Nanobody substitutions against a DUF1259 protein

The nanobody covers a surface of the DUF1259 domain-containing protein from Weizmannia acidilactici made of a helix face, neighboring strands and residues near both ends of the chain. The structures and binding effects described here are inferred by computation, not observed in experiments.

Target sequence: MIVSHPFCVVQRLRNINATILGRRTRSTLSLPFALSFENNRNGRTLNLGETVILENEINPFLTALRKRGITVTAVHNHRLFDSPRLMYMHWENVGNPFEFAQNSISTAKEAGLF

Starting nanobody: QVQLVESGGGSVQAGGSLRLSCAASGNIQSFFNIGWFRQGPGKEREGVASIISFFDQPYYTDSVKGRFTISQDNAKNTIYLQMNSLKPEDTAMYFCAGTTVLTDDPLNPKYYQYWGRGTQVTVSS

Predicted structure:
């Protein structure tokens, strides 16, 4: 499982109908929901999350992550010429990787990202 | 409650192939892990393959790596186990199982709460 590797990344694409420079995108660079886990010390890993996020989803997702004690560390855009406006949100902790993954997925569903 | 129903078992000669299916009555994405377990004659139930449904991330027990492939079809609410290069030691009752909790031991049957009835696979030499 995740703890049996020096690091691990799991990801999927969000189902957002988006364009960049007028062209449809389904790239892992534009529409990811991704988690990474590394630097395992006694079952506690460095856990990072990243997702593409729509403007109206930011506060609900942020609030739900914060209720679970998860640090939100960045909210920004990657692109200038997207439609709709694609923002990117990052969250992180040090802890049990399965707990982080379970909380990240549950929070994303709660906030309507999936 | 989600019900799991296996199909596709049968008898095959060593070296042959079978494809098992597990149909769910509800949304398969309600599970964090879902997979295949087996119990051979005189043996305890053991994990064969499982998948983190949300990420489509598979796990396999060592004895089946390279021979078996787990997959999911979310539109059909079904998971599959493609079993190639079958050996007599693969003879067992195969069970589909799911859990709503992500675990650090995804092939351990004790973490799974939803179980199908099983389908028999018999591999003759």
């Amino acid at each position: 499982m995740i703890v049996s590797h020096p690091f691990c990344v799991v990801q999927r694409l969000r189902n957002i109908n988006a364009t960049i420079l007028g062209r449809r995108t389904r790239s892992t660079l534009s529409l990811p929901f991704a988690l990474s886990f590394e630097n395992n010390r006694n079952g506690r890993t460095l856990n990072l999350g990243e997702t593409v996020i729509l403007e109206n989803e930011i506060n609900p997702f942020l609030t739900a992550l914060r209720k679970r004690g998860i640090t939100v560390t960045a909210v920004h855009n990657h692109r200038l010429f997207d439609s709709p406006r694609l923002m990117y949100m990052h969250w992180e902790n040090v802890g049990n990787p399965f707990e982080f993954a379970q909380n990240s997925i549950s929070t994303a569903k709660e906030a309507g990202l999936f | 409650q989600v019900q799991l129903v296996e199909s596709g078992g049968g008898s095959v000669q060593a070296g042959g192939s079978l494809r098992l299916s597990c149909a769910a009555s509800g949304n398969i994405q309600s599970f964090f892990n879902i997979g295949w377990f087996r119990q051979g004659p005189g043996k305890e139930r053991e994990g064969v393959a499982s998948i983190i449904s949300f990420f489509d991330q598979p796990y396999y027990t060592d004895s089946v790596k390279g021979r078996f492939t787990i997959s999911q079809d979310n539109a059909k609410n079904t998971i599959y186990l493609q079993m190639n290069s079958l050996k007599p030691e693969d003879t067992a009752m195969y069970f589909c199982a799911g859990t709503t909790v992500l675990t650090d031991d995804p092939l351990n049957p004790k973490y799974y709460q939803y179980w199908g009835r099983g389908t028999q696979v018999t591999v003759s030499s």

Numbering runs sequentially along each chain and follows no antibody scheme. Substituted residues always belong to the binder, and the residues they contact to the target. Each mutant is compared with the parent sequence, the best design so far.

What happens with phenylalanine 54 to isoleucine, valine 101 to tyrosine and leucine 102 to glycine? In CDR2, Phe54 lies against target Arg12, Phe33, Ile105, Lys109 and Phe114. In CDR3, Val101 grazes target Gln102, while Leu102 covers Phe98 and Ala101.

Prediction: The mutant ranks far worse and cannot be placed reliably on the target. Shrinking two hydrophobic contact residues may be responsible.

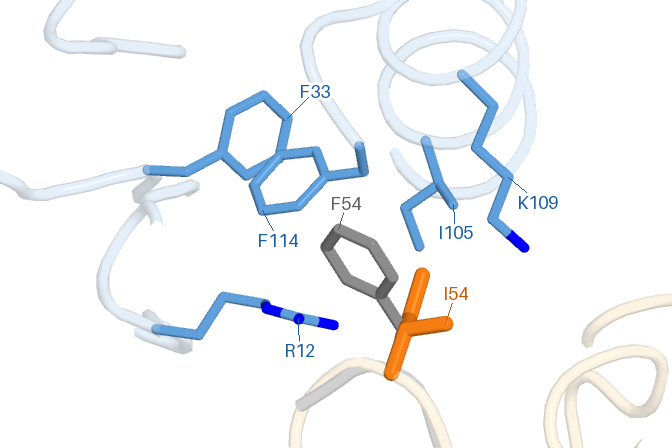
Phenylalanine 54 (gray) to isoleucine (orange), overlaid on the parent pose, with target Arg12, Phe33 and Phe114 among the blue residues. In every panel, a dashed line is a polar contact in that particular model; the description keeps to bonds found in a majority of the models.

How do phenylalanine 32 to leucine and phenylalanine 55 to valine fare? Phe32 in CDR1 rests on target helix residues Gln102 and Ile105. Phe55 in CDR2 meets Val10, Gln11, Phe33, Leu35 and Ile105.

Prediction: This pair is predicted to bind far worse. No dependable structure emerges, but smaller side chains plausibly underfill this largely nonpolar surface.

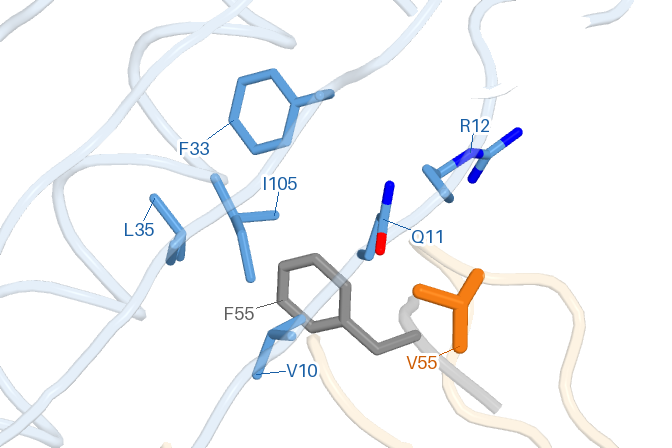
Phenylalanine 55 to valine, beside target Val10, Phe33 and Leu35.

What follows from phenylalanine 32 to leucine, tyrosine 59 to phenylalanine, valine 101 to threonine and leucine 102 to serine? Tyr59 in CDR2 touches target Met1, and the others face the helix.

Prediction: The mutant underperforms in silico, and its placement is uncertain. Polar serine may be a poor partner for target Phe98.

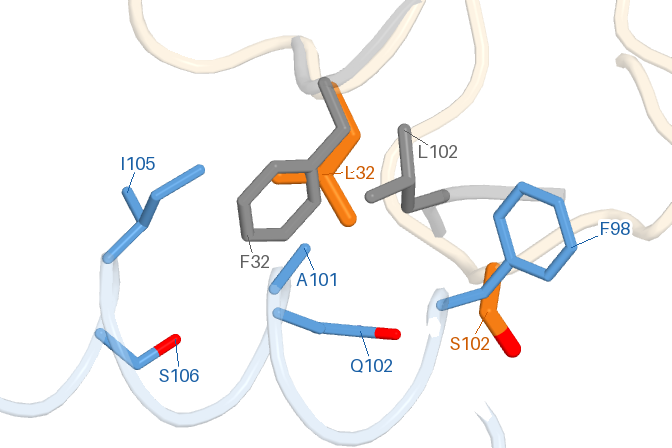
Leucine 102 to serine and phenylalanine 32 to leucine, overlaid on the parent pose near target Phe98 and Ile105.

What about phenylalanine 32 to tyrosine, leucine 102 to asparagine and threonine 103 to lysine? Phe32 and Leu102 cover the helix, while Thr103 brushes target Met1 and Phe98.

Prediction: These changes are predicted to destabilize the complex greatly. The new contacts are unresolved, though burying polar groups could be costly.

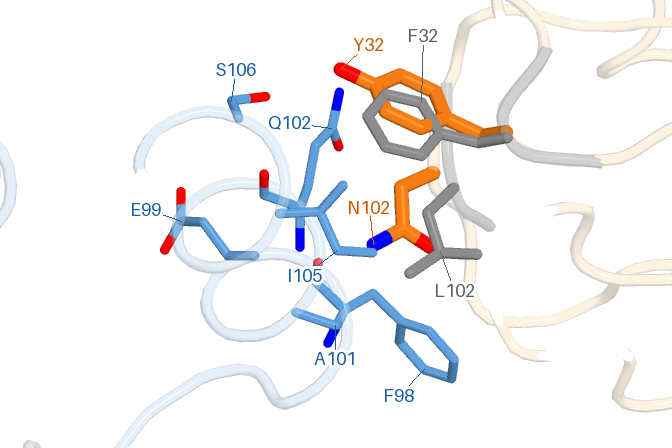
Phenylalanine 32 to tyrosine and leucine 102 to asparagine, overlaid on the parent pose near target Phe98 and Gln102.

How do phenylalanine 54 to leucine, tyrosine 59 to serine and aspartate 104 to glutamate compare? The original residues contact the target's Phe33 patch, Met1 and Phe98, respectively.

Prediction: They rank far worse, without a trustworthy pose. Losing two aromatic rings is a possible cause.

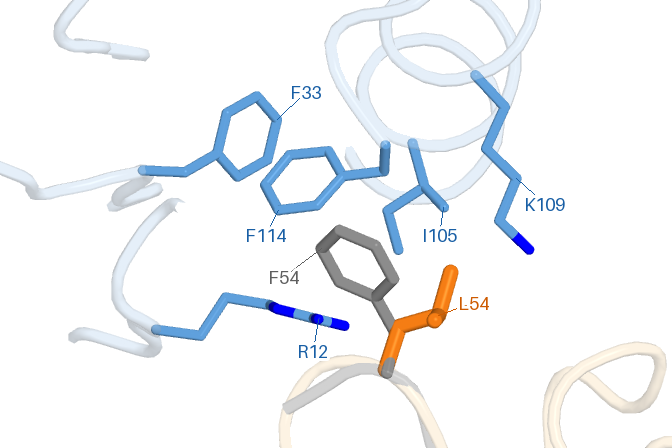
Phenylalanine 54 to leucine, overlaid on the parent pose near target Arg12, Phe33 and Phe114.

What comes of glutamine 29 to aspartate and leucine 102 to isoleucine? Gln29 in CDR1 has a backbone hydrogen bond with target Lys109, and Leu102 covers Phe98 and Ala101.

Prediction: The mutant is predicted to bind better and becomes the parent sequence. In a shifted pose, Asp29 forms a salt bridge with Lys109. Ile102 meets target Met1, Phe37 and Pro97 and bonds backbone to backbone with Ile2. Charge pairing, repacking or both could contribute.

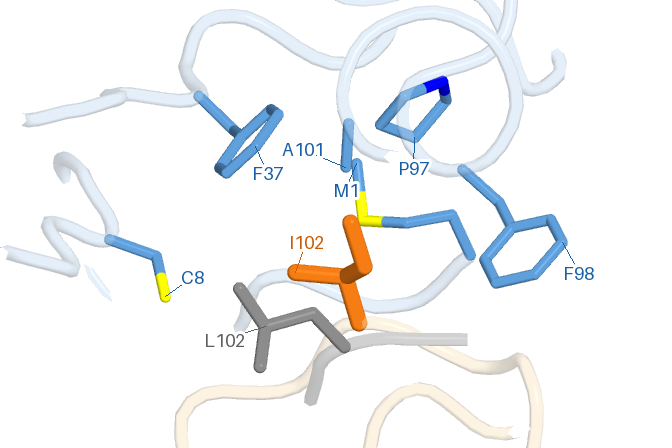
Leucine 102 to isoleucine near target Met1, Phe37 and Pro97, with the old binder overlaid on the new pose.

What happens with aspartate 29 to glutamate, phenylalanine 32 to isoleucine, phenylalanine 55 to tyrosine and isoleucine 102 to threonine? Asp29 and Ile102 hold the contacts just described, Phe32 now touches target Val10, Phe98 and Ala101, and Phe55 covers the strands.

Prediction: The combination ranks far worse and has no reliable placement. The added hydroxyls may lack partners in these nonpolar sites.

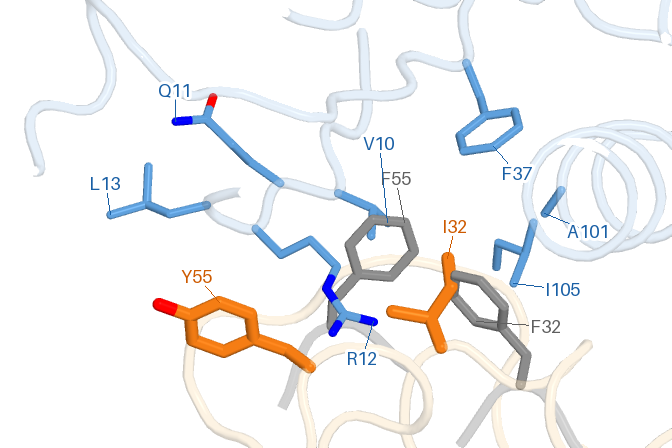
Phenylalanine 55 to tyrosine and phenylalanine 32 to isoleucine, near target Val10, Arg12 and Ile105.

How do isoleucine 52 to leucine and threonine 100 to aspartate fare? Ile52 in CDR2 grazes target Val10, and Thr100 in CDR3 rests on Phe98.

Prediction: The pair underperforms in silico. Leu52 has no lasting contact, and Asp100 only brushes target Gln102. The binder shifts and loses its salt bridge to Lys109, which may contribute.

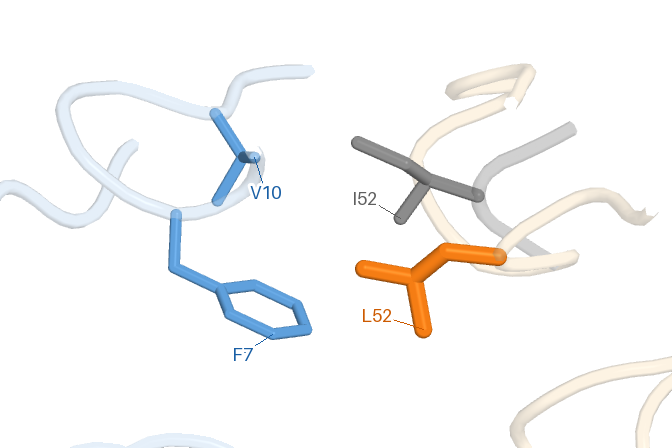
Isoleucine 52 to leucine, near target Phe7 and Val10.

What if isoleucine 52 to leucine comes with serine 53 to threonine and lysine 110 to glutamate? Neither Ser53 nor Lys110 steadily touches the target.

Prediction: This mutant ranks better, and all three substitutions carry forward. Leu52 settles against target Val10 and Ile102 gains Phe98, while Thr53 and Glu110 make no stable contact. Closer hydrophobic packing is a plausible reason.

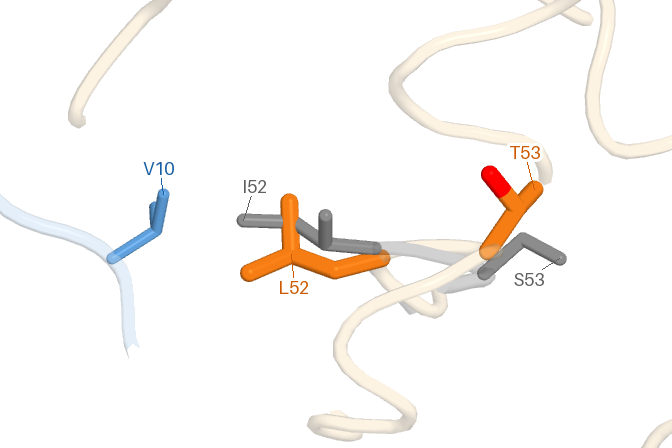
Isoleucine 52 to leucine and serine 53 to threonine, with target Val10.

What follows from asparagine 33 to tyrosine and threonine 100 to aspartate? Binder Asn33 has no persistent contact, while Thr100 lies on target Phe98.

Prediction: The mutant is predicted to bind far worse. Tyr33 gains no partner, and Asp100 grazes target Gln102. A shift breaks the salt bridge and moves Phe32 off Val10 and Phe98, perhaps without enough compensation.

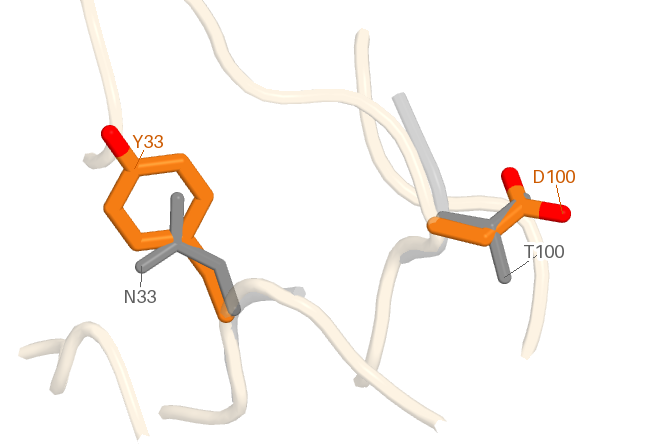
Threonine 100 to aspartate and asparagine 33 to tyrosine, with the old binder overlaid on the new pose.

What about serine 30 to threonine, phenylalanine 32 to tyrosine, threonine 100 to arginine and aspartate 104 to threonine? Ser30 skims the helix, Phe32 and Thr100 share target Phe98, and Asp104 hydrogen bonds to Ser4 and His5.

Prediction: The set is predicted to destabilize the complex greatly. The binder moves, putting Tyr32 on target Ile105 and Thr104 on Phe98, with Thr30 and Arg100 disengaged. Losing the Asp104 hydrogen bonds and the salt bridge may matter.

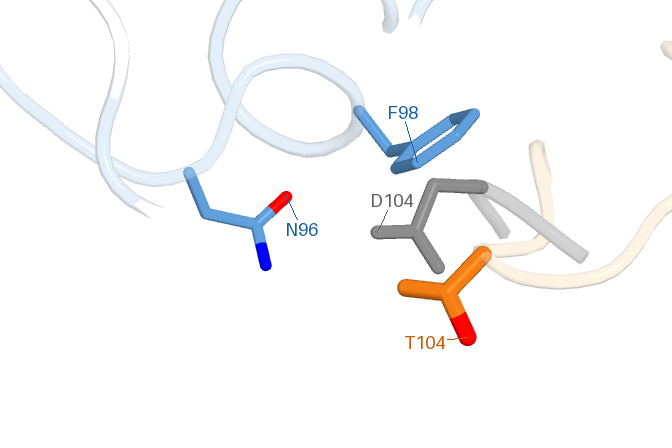
Aspartate 104 to threonine near target Asn96 and Phe98, with the old binder overlaid on the new pose.

How do phenylalanine 31 to leucine, glutamine 57 to isoleucine, threonine 100 to aspartate and valine 101 to arginine compare? Phe31 grazes target Phe98, Gln57 has no steady partner, Thr100 rests on Phe98 and Val101 on Met1.

Prediction: The mutant outperforms the parent sequence in silico and replaces it. Ile57 reaches target Val10, Asp100 makes a backbone hydrogen bond with Gln102, and Leu31 and Arg101 touch little or nothing. The pose shifts, returning Phe32 to Gln102 and Ile105 and breaking the salt bridge. Asp100 and loss of that bridge also occur in poorer mutants, so the accompanying changes, perhaps the nonpolar contact of Ile57, probably tip the balance.

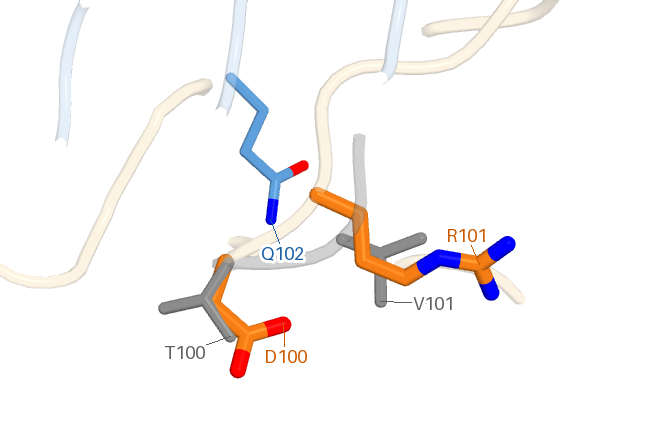
Threonine 100 to aspartate and valine 101 to arginine near target Gln102, with the old binder overlaid on the new pose.

What comes of aspartate 56 to glycine, threonine 99 to alanine and glutamine 113 to lysine? None of these residues consistently touches the target.

Prediction: The mutant ranks about the same and is not kept. The new residues also stay clear of the target. Asp100 loses its hydrogen bond, suggesting that this bond is dispensable.

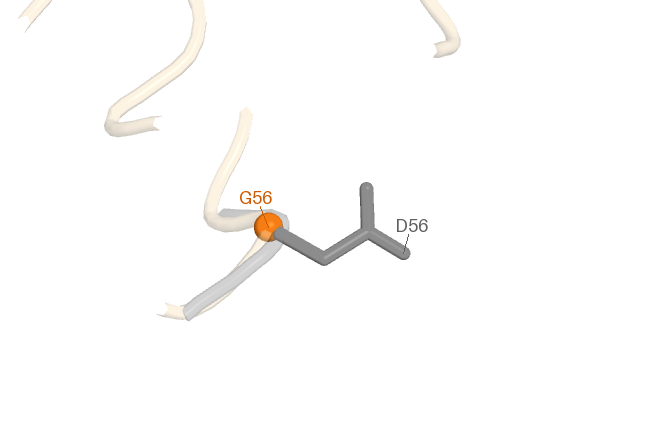
Aspartate 56 to glycine, with no target residue close enough to show.

What happens with isoleucine 102 to phenylalanine and threonine 103 to tyrosine? Ile102 covers target Phe98, Ala101 and Gln102, while Thr103 brushes Phe98.

Prediction: The pair ranks far worse. Binder Phe102 keeps most contacts, Tyr103 only grazes Phe98, and Asp100 loses its hydrogen bond. The rings may crowd the loop, but the contacts do not explain so large a drop.

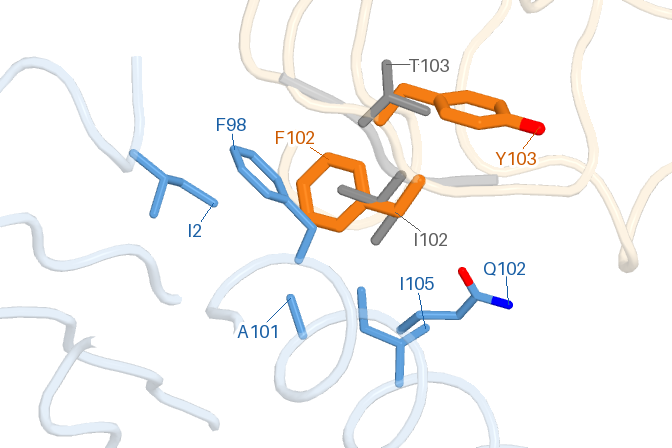
Isoleucine 102 to phenylalanine and threonine 103 to tyrosine, near target Phe98, Ala101 and Gln102.

How do phenylalanine 32 to tyrosine and aspartate 105 to serine fare? Phe32 lies on target Gln102 and Ile105, whereas binder Asp105 has no lasting contact.

Prediction: The mutant is predicted to bind worse. The contacts are unchanged, leaving the cause unclear.

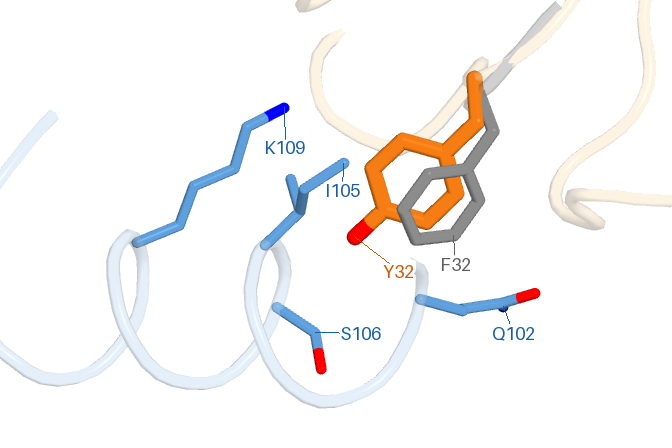
Phenylalanine 32 to tyrosine, near target Gln102, Ile105 and Ser106.

What follows from aspartate 29 to isoleucine, phenylalanine 55 to leucine, isoleucine 102 to phenylalanine and aspartate 104 to glutamine? Asp29 has a backbone hydrogen bond with target Lys109, Phe55 covers the strands, and Ile102 and Asp104 touch Phe98.

Prediction: The mutant underperforms heavily in silico, with no dependable pose. Leucine may fill the strand site less well than a ring, though any of the four changes could contribute.

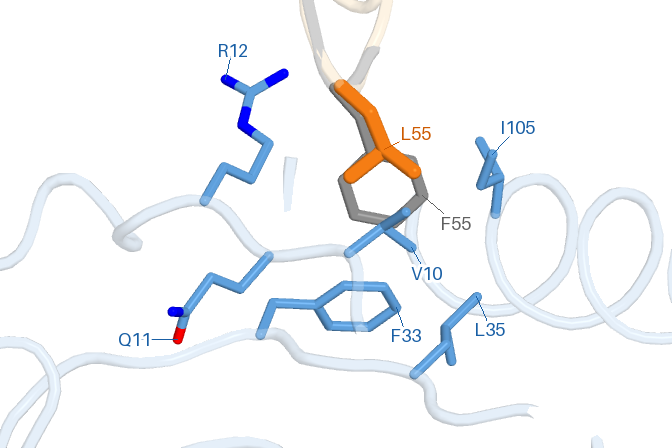
Phenylalanine 55 to leucine, overlaid on the parent pose near target Val10, Phe33 and Leu35.

What about phenylalanine 32 to tyrosine, phenylalanine 54 to methionine and tyrosine 59 to leucine? These residues contact the target's helix, Phe33 patch and Met1, respectively.

Prediction: The combination ranks far worse. Tyr32 hydrogen bonds to target Ser106 and Leu59 adds Phe98, but Met54 misses Lys109, and Ile102 leaves Phe98 and Ala101. The new contacts apparently fail to repay the lost packing.

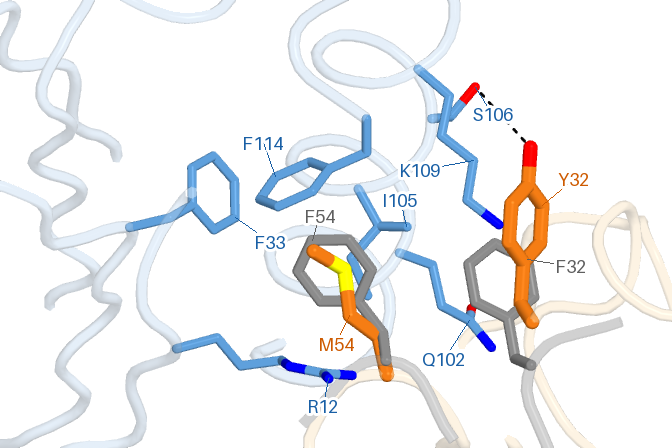
Phenylalanine 54 to methionine and phenylalanine 32 to tyrosine, near target Phe33, Ile105 and Ser106.

The best design ranks far better than the start. It carries Asp29, Leu31, Leu52, Thr53, Ile57, Asp100, Arg101, Ile102 and Glu110, and its interface is modelled with confidence.

Final sequence: QVQLVESGGGSVQAGGSLRLSCAASGNIDSLFNIGWFRQGPGKEREGVASILTFFDIPYYTDSVKGRFTISQDNAKNTIYLQMNSLKPEDTAMYFCAGTDRITDDPLNPEYYQYWGRGTQVTVSS

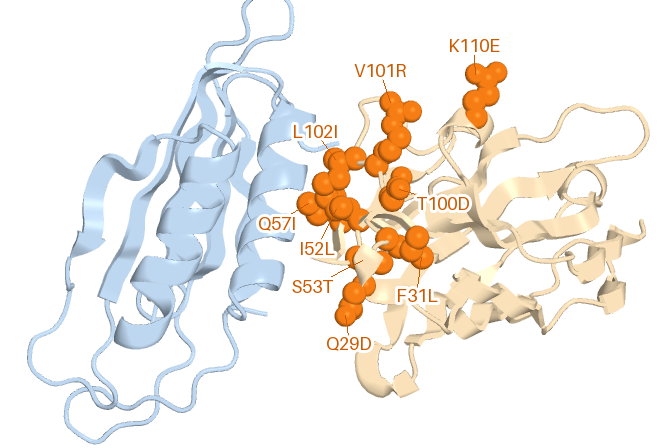
The final complex, with the target pale blue, the binder pale orange and side chains that differ from the start as orange spheres.

The predictions favor a binder built around three phenylalanines: Phe54 and Phe55 against the target patch around Phe33 and Ile105, and Phe32 on the helix. Every mutant that replaces one ranks worse, even with tyrosine, although none changes that residue alone. Around this core, they favor aliphatic side chains: Leu52 at target Ile2, Ile57 at Val10, and Ile102 at Phe98 and Ala101. Binder Tyr59 stays on Met1 and Asp104 on Phe98, while Asp29 and Asp100 make backbone hydrogen bonds, so their charges may not be essential. The predictions argue against shrinking the core rings or adding hydroxyls to them, and against glycine, polar or aromatic residues at binder position 102.